Student: A phenylalanine on one of the target's strands marks this site, with isoleucines and a helix nearby. The target is the probable chemoreceptor glutamine deamidase CheD from Sulfuricurvum: MNTKKYIHVGEFYIGIKPTEVCTILGSCVSVCLYDRLERIGGMNHYLIPLWNGKGLQSPKYGNIAIHRLIEGMINIGCRIENLEAKIFGGGNVIDTVSQEAMMVGRKNIVIAQEVLGEYRIPVTARDVGGARGRRIMLESQTGRVLLNYINEER

The starting design is a 69-residue minibinder: MTKEEKKLARRIFLAIMLLPDVEVELDEEDKAILKKFVNSEEFKEVYEKAKKRRKELEEEFEEEFEENQ

Predicted starting complex, target first:
């Protein structure tokens, strides 16, 4: 029997018990991590690629969000060597797109690849970019991510 | 206590100690296995390691805050 958990920007969750972790993504990005041996999955959701060095760090910043998700997985018994990652989001969902909005989406995708690369965590799937929003659900016990595109009426 | 119950109790305990932002919903079975785990021989070692790890995490947060002021 799986609990459902919905997360928003700046949040993350780790399925200590079997959990369906859900979020909706526009230009934001979600990194999903899974440890195949421990059978534990976790998900974050972030908007801003990099912390600018001012104020308190929070998981809404991509580099911080991914680091904290990895640390959280390790703190409850996962090992970096067993983690695999999937990346979703970073879409351009606004019809009249500024260069700044396009750069944010791309930077969010790039920072995910860079941080995961630093940890040597393989990215086994990605569904990023494009013009559509996404609804995703991580099954924490299996690492499967179900994805539905949101209509482009926006 | 089964091997799977012990594993779950350990994870729940570690999440409570080390993951303040991750809410774990506990049913009555979860509370029962956690109580058994807390009274087990292996709990003391797990607790001391978790306490040490929590202190390390708090120190890392403070260092980042100071560097960015």
């Amino acid at each position: 029997m799986n609990t459902k958990k919905y997360i928003h920007v700046g949040e993350f969750y780790i399925g200590i018990k079997p959990t369906e972790v859900c979020t909706i993504l526009g230009s934001c990005v979600s990194v999903c991590l899974y440890d195949r041996l421990e059978r534990i999955g976790g998900m974050n959701h972030y908007l801003i690629p990099l912390w600018n060095g001012k104020g308190l760090q929070s998981p809404k910043y991509g580099n911080i969000a991914i680091h904290r998700l990895i640390e959280g997985m390790i703190n409850i018994g996962c090992r970096i060597e067993n983690l695999e990652a999937k990346i979703f989001g970073g879409g351009n969902v606004i019809d009249t797109v500024s260069q700044e909005a396009m750069m944010v989406g791309r930077k969010n995708i790039v920072i995910a690849q860079e941080v995961l690369g630093e940890y040597r965590i393989p990215v086994t799937a990605r569904d990023v970019g494009g013009a559509r929003g996404r609804r995703i659900m991580l099954e924490s016990q299996t690492g499967r991510v179900l994805l539905n595109y949101i209509n482009e009426e926006r | 206590m089964t091997k799977e119950e012990k594993k779950l109790a350990r994870r729940i305990f570690l999440a409570i100690m080390l993951l303040p932002d991750v809410e774990v919903e506990l049913d009555e079975e979860d509370k029962a296995i956690l109580k058994k785990f807390v009274n087990s021989e292996e709990f003391k070692e797990v607790y001391e390691k978790a306490k040490k790890r929590r202190k390390e995490l708090e120190e890392e947060f403070e260092e980042e805050f100071e560097e960015n002021q």

How do they meet?

Tutor: The binder's first helix and following loop lie against the target's F12, Y13, I16 and I76, while its third helix reaches the target's E71 and N75. Every structure and binding effect here is computed, not measured.

Student: Do the mutations R11E and E25K strengthen binding?

Tutor: No, predicted binding gets much weaker. The binder's R11, in helix 1, forms a salt bridge and a backbone hydrogen bond with the target's E38 and rests against I40. Glutamate there probably repels E38, though the loop mutation E25K may contribute. No reliable pose remains.

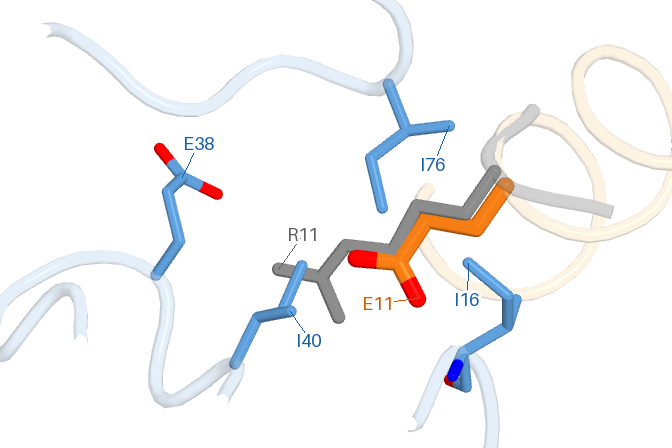
R11E laid onto the earlier pose near target E38 and I40, with the old side chain gray, the new one orange and target residues blue. These views use one predicted model apiece and draw its polar contacts as dashes; the text follows the consensus of the predictions, so the two can differ.

Student: Is a candidate with L18V and E23F a worse binder than the current lead?

Tutor: Yes, far worse in the prediction. L18, in helix 1, touches the target's N75, and the backbone of loop residue E23 hydrogen-bonds to its Y13. Valine is shorter and less suited to helices, but with the pose now uncertain, either mutation could be responsible.

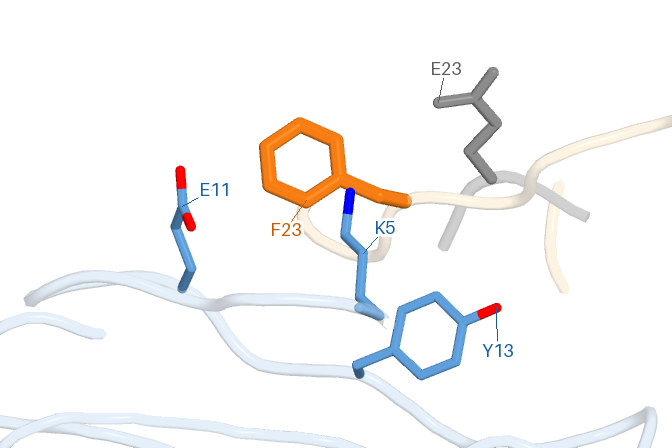
E23F beside target K5, E11 and Y13.

Student: If the binder carried R11W, I12Y and R53Y, would binding get stronger?

Tutor: No, it is expected to weaken sharply, with no dependable placement. Aromatic rings cannot replace the salt bridges from R11 and R53 to the target's E38 and E71. The binder's I12 only grazes target I16. The mutations' separate effects are unknown.

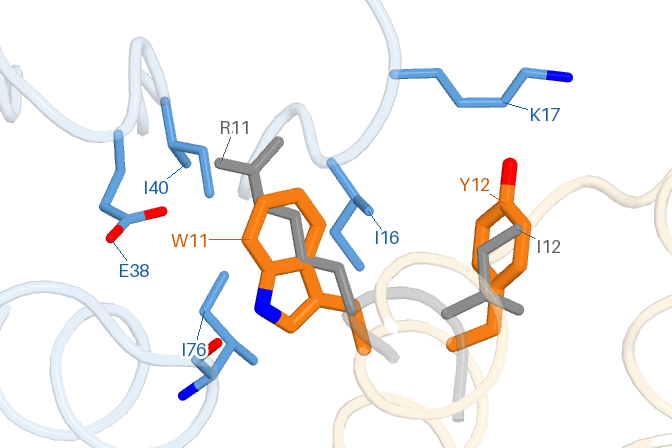
R11W and I12Y near target I16, E38 and I40.

Student: Tell me whether D21F, E60R and N68Q affect binding.

Tutor: They don't appear to in the prediction. In helix 3, R60 replaces a repulsion from the target's E71 with a salt bridge, but sits near its positive R68, which now pairs with binder E64. Binder positions 21 and 68 lose their contacts with target F12 and W51. Gains and losses may cancel, and the lead stays.

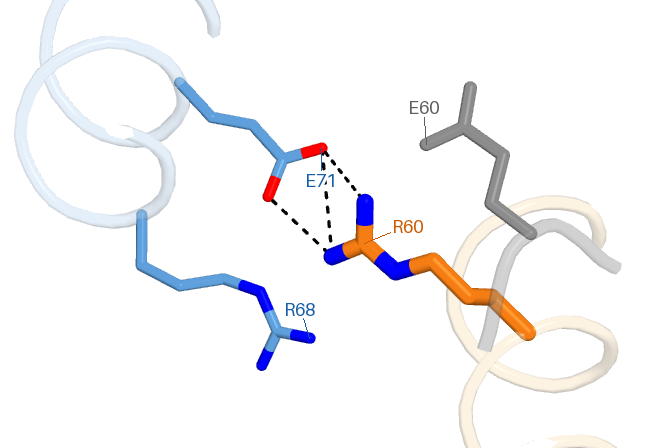
E60R beside target R68 and E71.

Student: Does binding get worse or better with L19Q and F65L?

Tutor: Much worse, most likely, as the model finds no convincing pose. The binder's loop residue L19 lies against the target's G72 and I76, a nonpolar surface ill suited to glutamine. Binder F65 has no stable target contact, so L19Q is the likelier cause.

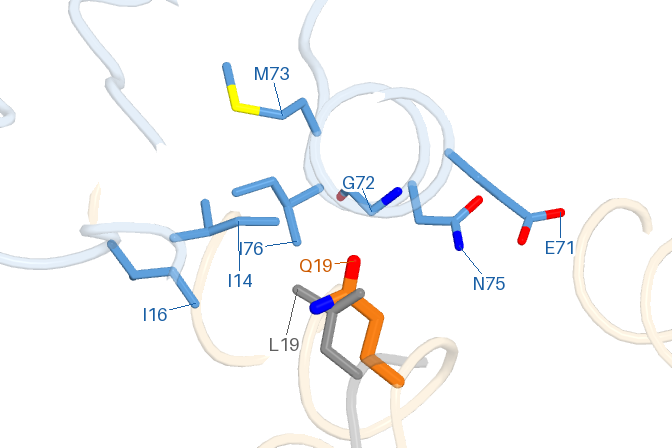
L19Q among target I14, I16, G72 and I76.

Student: What is the net effect of R53N and L57S?

Tutor: No net effect is predicted, so neither is kept. The binder's helix 3 loses R53's salt bridge to target E71 and hydrogen bond to N75, while S57 just brushes E71. Binder K7 gains a salt bridge to target E38, which may compensate. R53 looks dispensable here.

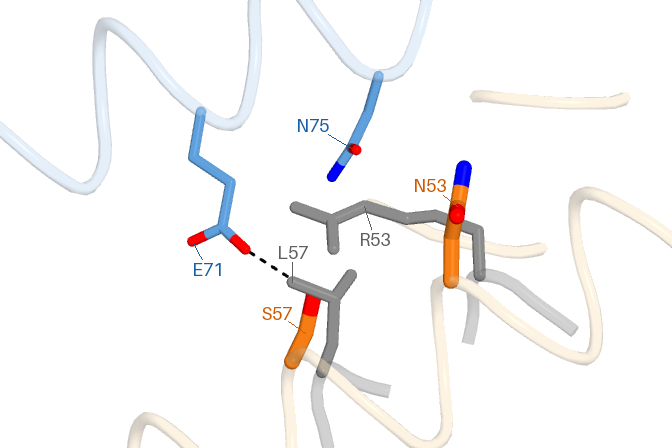
R53N and L57S opposite target E71 and N75.

Student: Do L14Q, L19Q and D30N strengthen binding?

Tutor: No, computed binding drops steeply and the pose becomes unreliable. Both binder leucines touch the target's I76, and D30, in helix 2, pairs with its K17. Amides plausibly give up both the hydrophobic cover and the charge attraction.

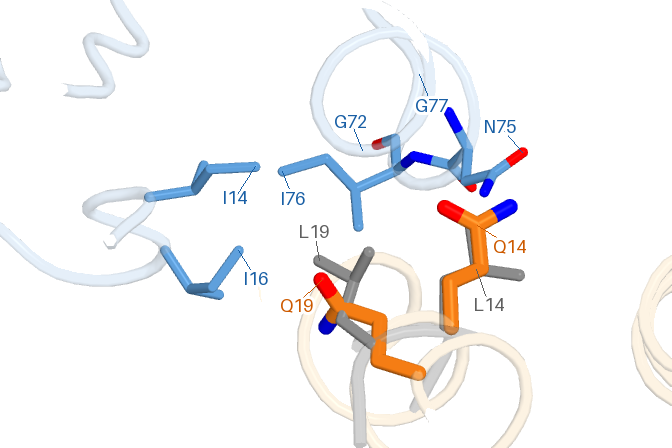
L19Q and L14Q laid onto the earlier pose near target G72 and I76.

Student: Is the binder worse after L18K and L57K?

Tutor: Yes, it is predicted to bind far worse. Binder L18 meets the target's N75, and L57 skims E71 and N75. Lysine might seem a good partner for E71, but no trustworthy pose shows such a pairing. Perhaps charge is unwelcome where these leucines sit.

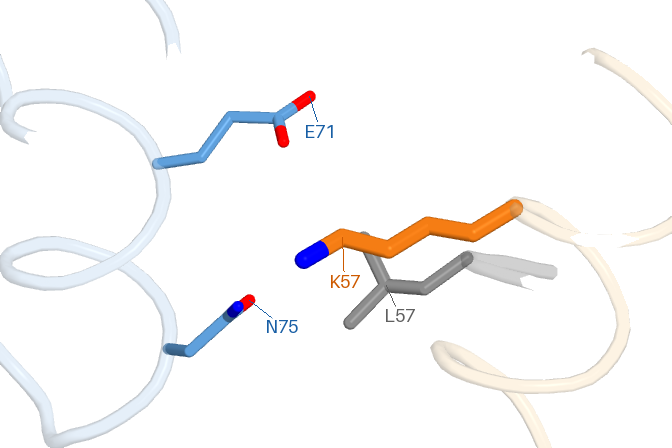
L57K laid onto the earlier pose beside target E71 and N75.

Student: Would I12L, L19D and E25V make binding stronger?

Tutor: No, the model has it weakening greatly, with no settled pose. I12L is conservative, and binder E25 holds target K17 through a backbone hydrogen bond that valine could also make. That points to L19D, since burying a carboxylate against the target's G72 and I76 should be costly.

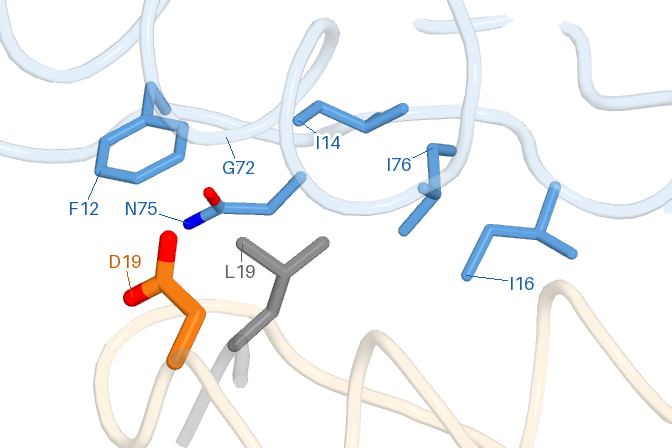
L19D near target F12, G72 and I76.

Student: Tell me whether I12M and R53Q affect binding.

Tutor: They seem to: predicted binding weakens greatly, and the binder cannot be placed with confidence. The contacts don't explain it. Binder I12 hardly meets target I16, and R53's bonds to target E71 and N75 were lost earlier without evident cost.

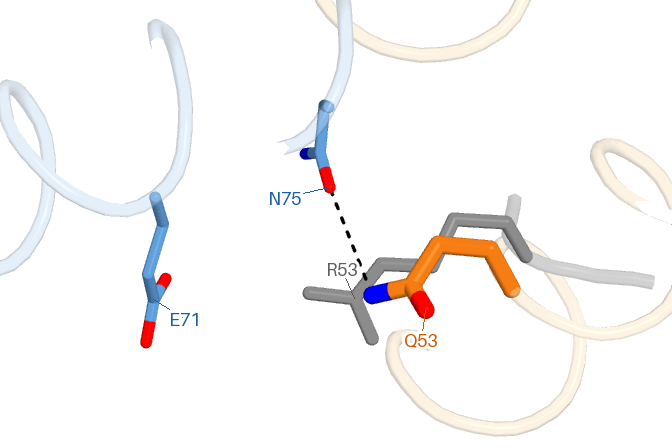
R53Q facing target E71 and N75.

Student: Is binding worse or better with A15I, L18W and L19N?

Tutor: Far worse, the prediction suggests, with no credible pose. In helix 1, larger side chains may crowd the target's I16 at position 15 and its N75 at position 18. Asparagine at 19 also puts a polar group where leucine covered target G72 and I76.

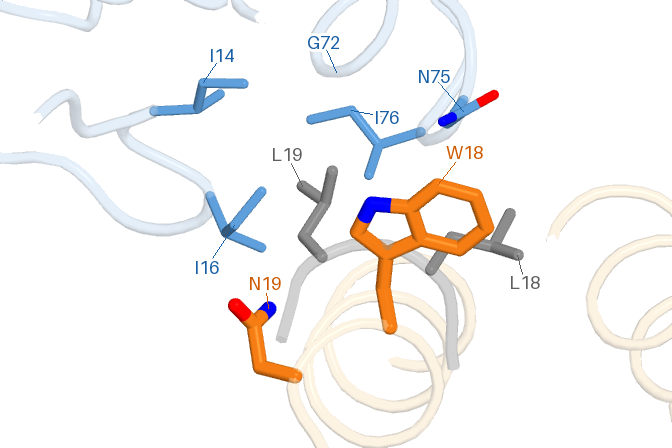
L18W and L19N laid onto the earlier pose near target G72, N75 and I76.

Student: What is the net effect of L18T, L19G and N68L?

Tutor: A large predicted loss, leaving the pose in doubt. Shrinking both leucines probably uncovers the target's G72, N75 and I76, and glycine may loosen the binder's loop. Binder N68 touches target W51, but an earlier candidate lost that contact with little change.

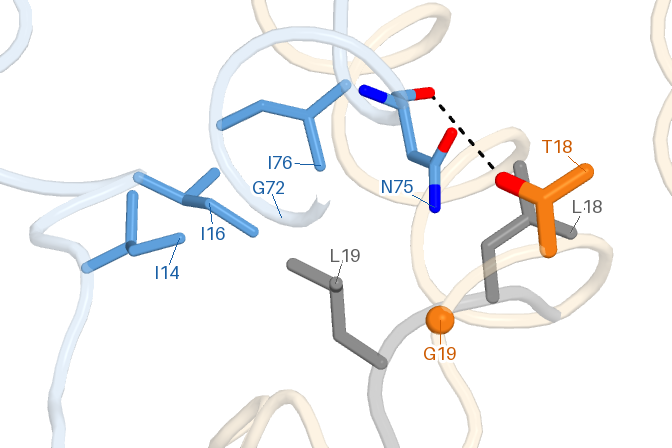
L19G and L18T beside target G72, N75 and I76.

Student: Do A15W, E23L and V24Y strengthen binding?

Tutor: No, modelled binding gets much weaker. The binder's A15 and V24 both sit against the target's I16, and large rings may not fit there. That could disturb the backbone bond from binder position 23 to target Y13, though no pose is firm enough to tell.

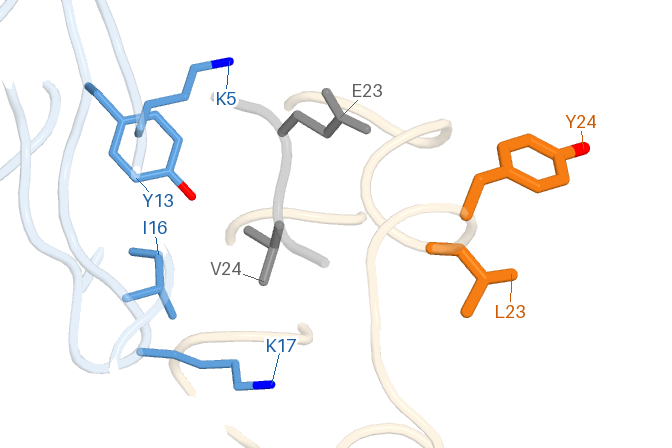
V24Y and E23L laid onto the earlier pose near target Y13, I16 and K17.

Student: Is the binder worse after L19V and F61W?

Tutor: No, it is predicted to bind better, and this candidate becomes the current lead. V19 stays hydrophobic, keeping target G72 and exchanging I76 for F12. In helix 3, F61 only skimmed the target's R68, whereas W61 lies against it and hydrogen-bonds to E71, as an indole NH can and a phenyl ring cannot. Binder E60 also gains a hydrogen bond to target H67. Either mutation, or both, may supply the gain.

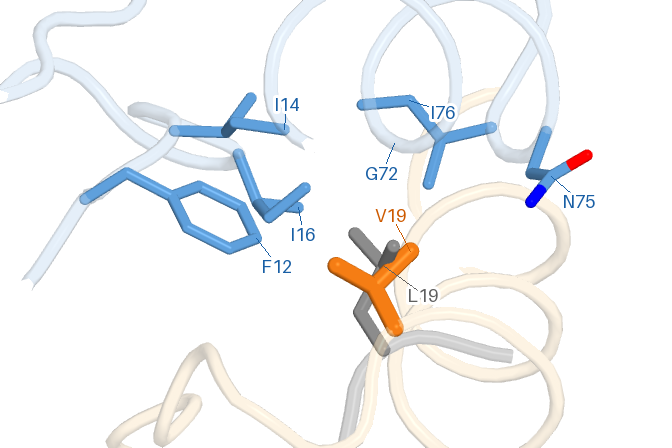
L19V near target F12, G72 and I76.

Student: If that lead carried I12F and N39K, would binding get stronger?

Tutor: No, it is expected to stay about the same, so neither is carried forward. The binder's new phenylalanine rests against target I16 and K17, where isoleucine hardly reached I16. Position 39, in helix 2, has no lasting target contact either way. Extra contact need not mean a gain.

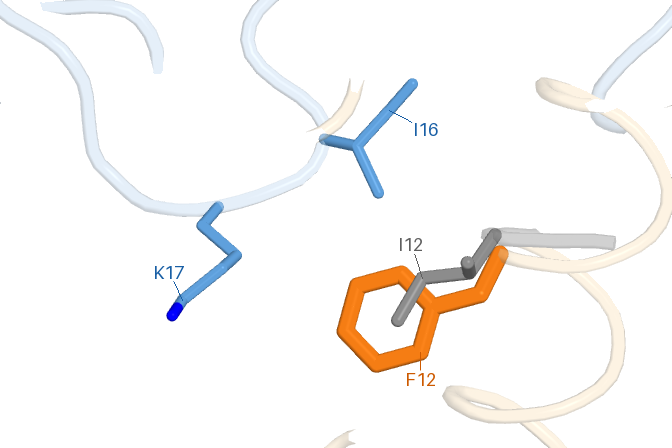
I12F beside target I16 and K17.

Student: Tell me whether V22S, L57P and E67V affect binding.

Tutor: They seem to: computed binding weakens severely, and the pose shifts. Loop residue S22 keeps target F12 and Y13 but trades nonpolar contact with I14 for a hydrogen bond to its backbone. Proline at binder position 57 loses target E71 and may distort helix 3, while position 67 stays clear of the target. Binder W61 gains target I64, but the bonds from E23 to target Y13 and from E60 to target H67 disappear.

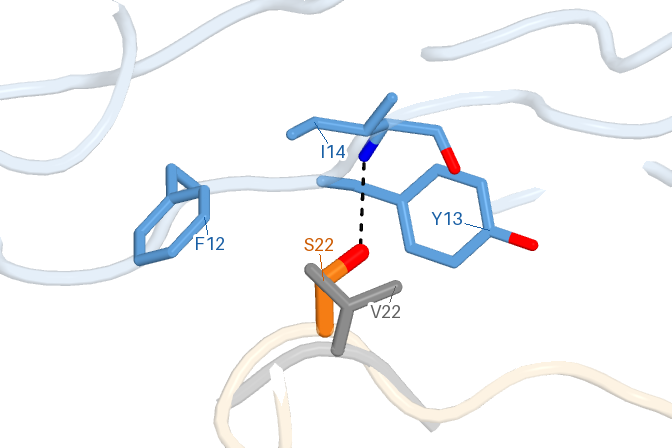
V22S beside target F12, Y13 and I14.

Student: Does binding get worse or better with V22L, E60K and E62G?

Tutor: Better, the model suggests, and all three join the current lead. L22 keeps the target's F12, Y13 and I14 and reaches I16 too. K60 gives up the bond to target H67 but turns repulsion from E71 into a salt bridge. Position 62 stays off the interface. Binder W61 now also lies against target Q57, H67 and E71, while binder A15 and L57 lose their contacts. Better filling and charge matching probably help, though no mutation is isolated.

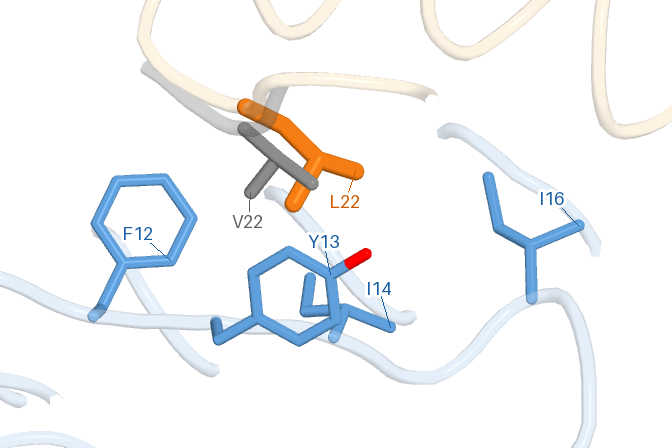
V22L among target F12, Y13, I14 and I16.

Student: What is the net effect of L14M, D21W and E23M?

Tutor: A large loss in predicted binding, so the lead stands. Binder M14 only brushes target N75 and I76, where leucine sat firmly against I76. M23 loses the salt bridge that E23 makes with target K5 in this lead. W21 keeps target F12 and adds R68, apparently too little to compensate.

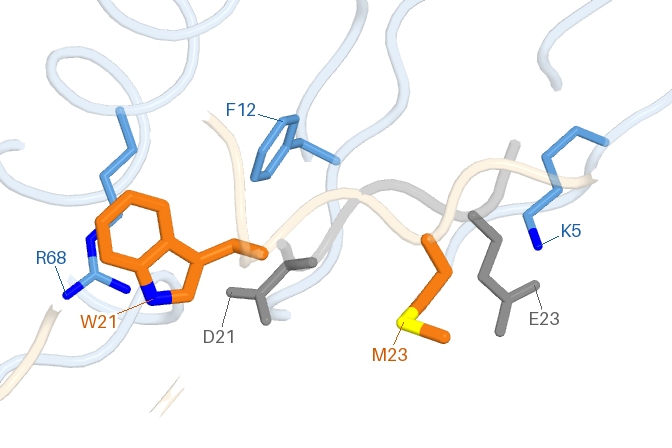
D21W and E23M near target K5, F12 and R68.

Student: Which design comes out best overall?

Tutor: The one carrying L19V, V22L, E60K, F61W and E62G. It is predicted to bind far better than the start, with a confidently modelled interface: MTKEEKKLARRIFLAIMLVPDLEVELDEEDKAILKKFVNSEEFKEVYEKAKKRRKELEEKWGEEFEENQ

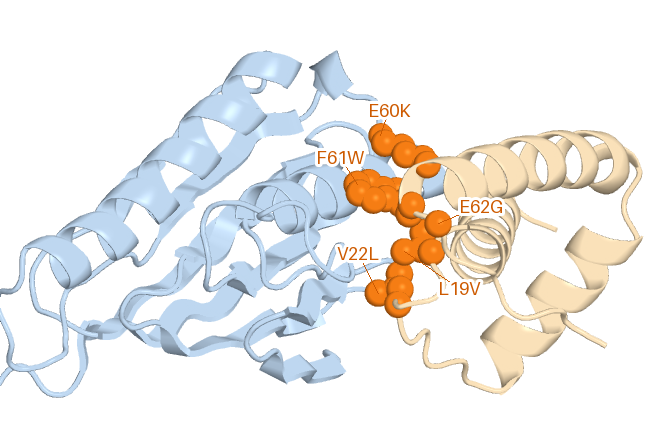
The final complex, with the target pale blue, the binder pale orange and side chains that differ from the start as orange spheres.

Student: So what does this target want from a binder?

Tutor: The predictions favor aliphatic side chains at the center: leucines at binder positions 14 and 18 against target I76 and N75, valine at 19 against F12 and G72, and leucine at 22 across F12, Y13, I14 and I16. At 61 they favor tryptophan, which can lie along target R68 and hydrogen-bond to E71.

Around that center they favor complementary charges: binder R11 for target E38, K60 for E71, E23 for K5, and D27 and D30 for K17. Since the mutations came in groups, these preferences are inferences. The predictions argue against polar residues or glycine at binder position 19, replacing the leucines at 14 and 18, large rings at 15 and 24, proline in helix 3, and giving up the charge pairs at 11 and 23.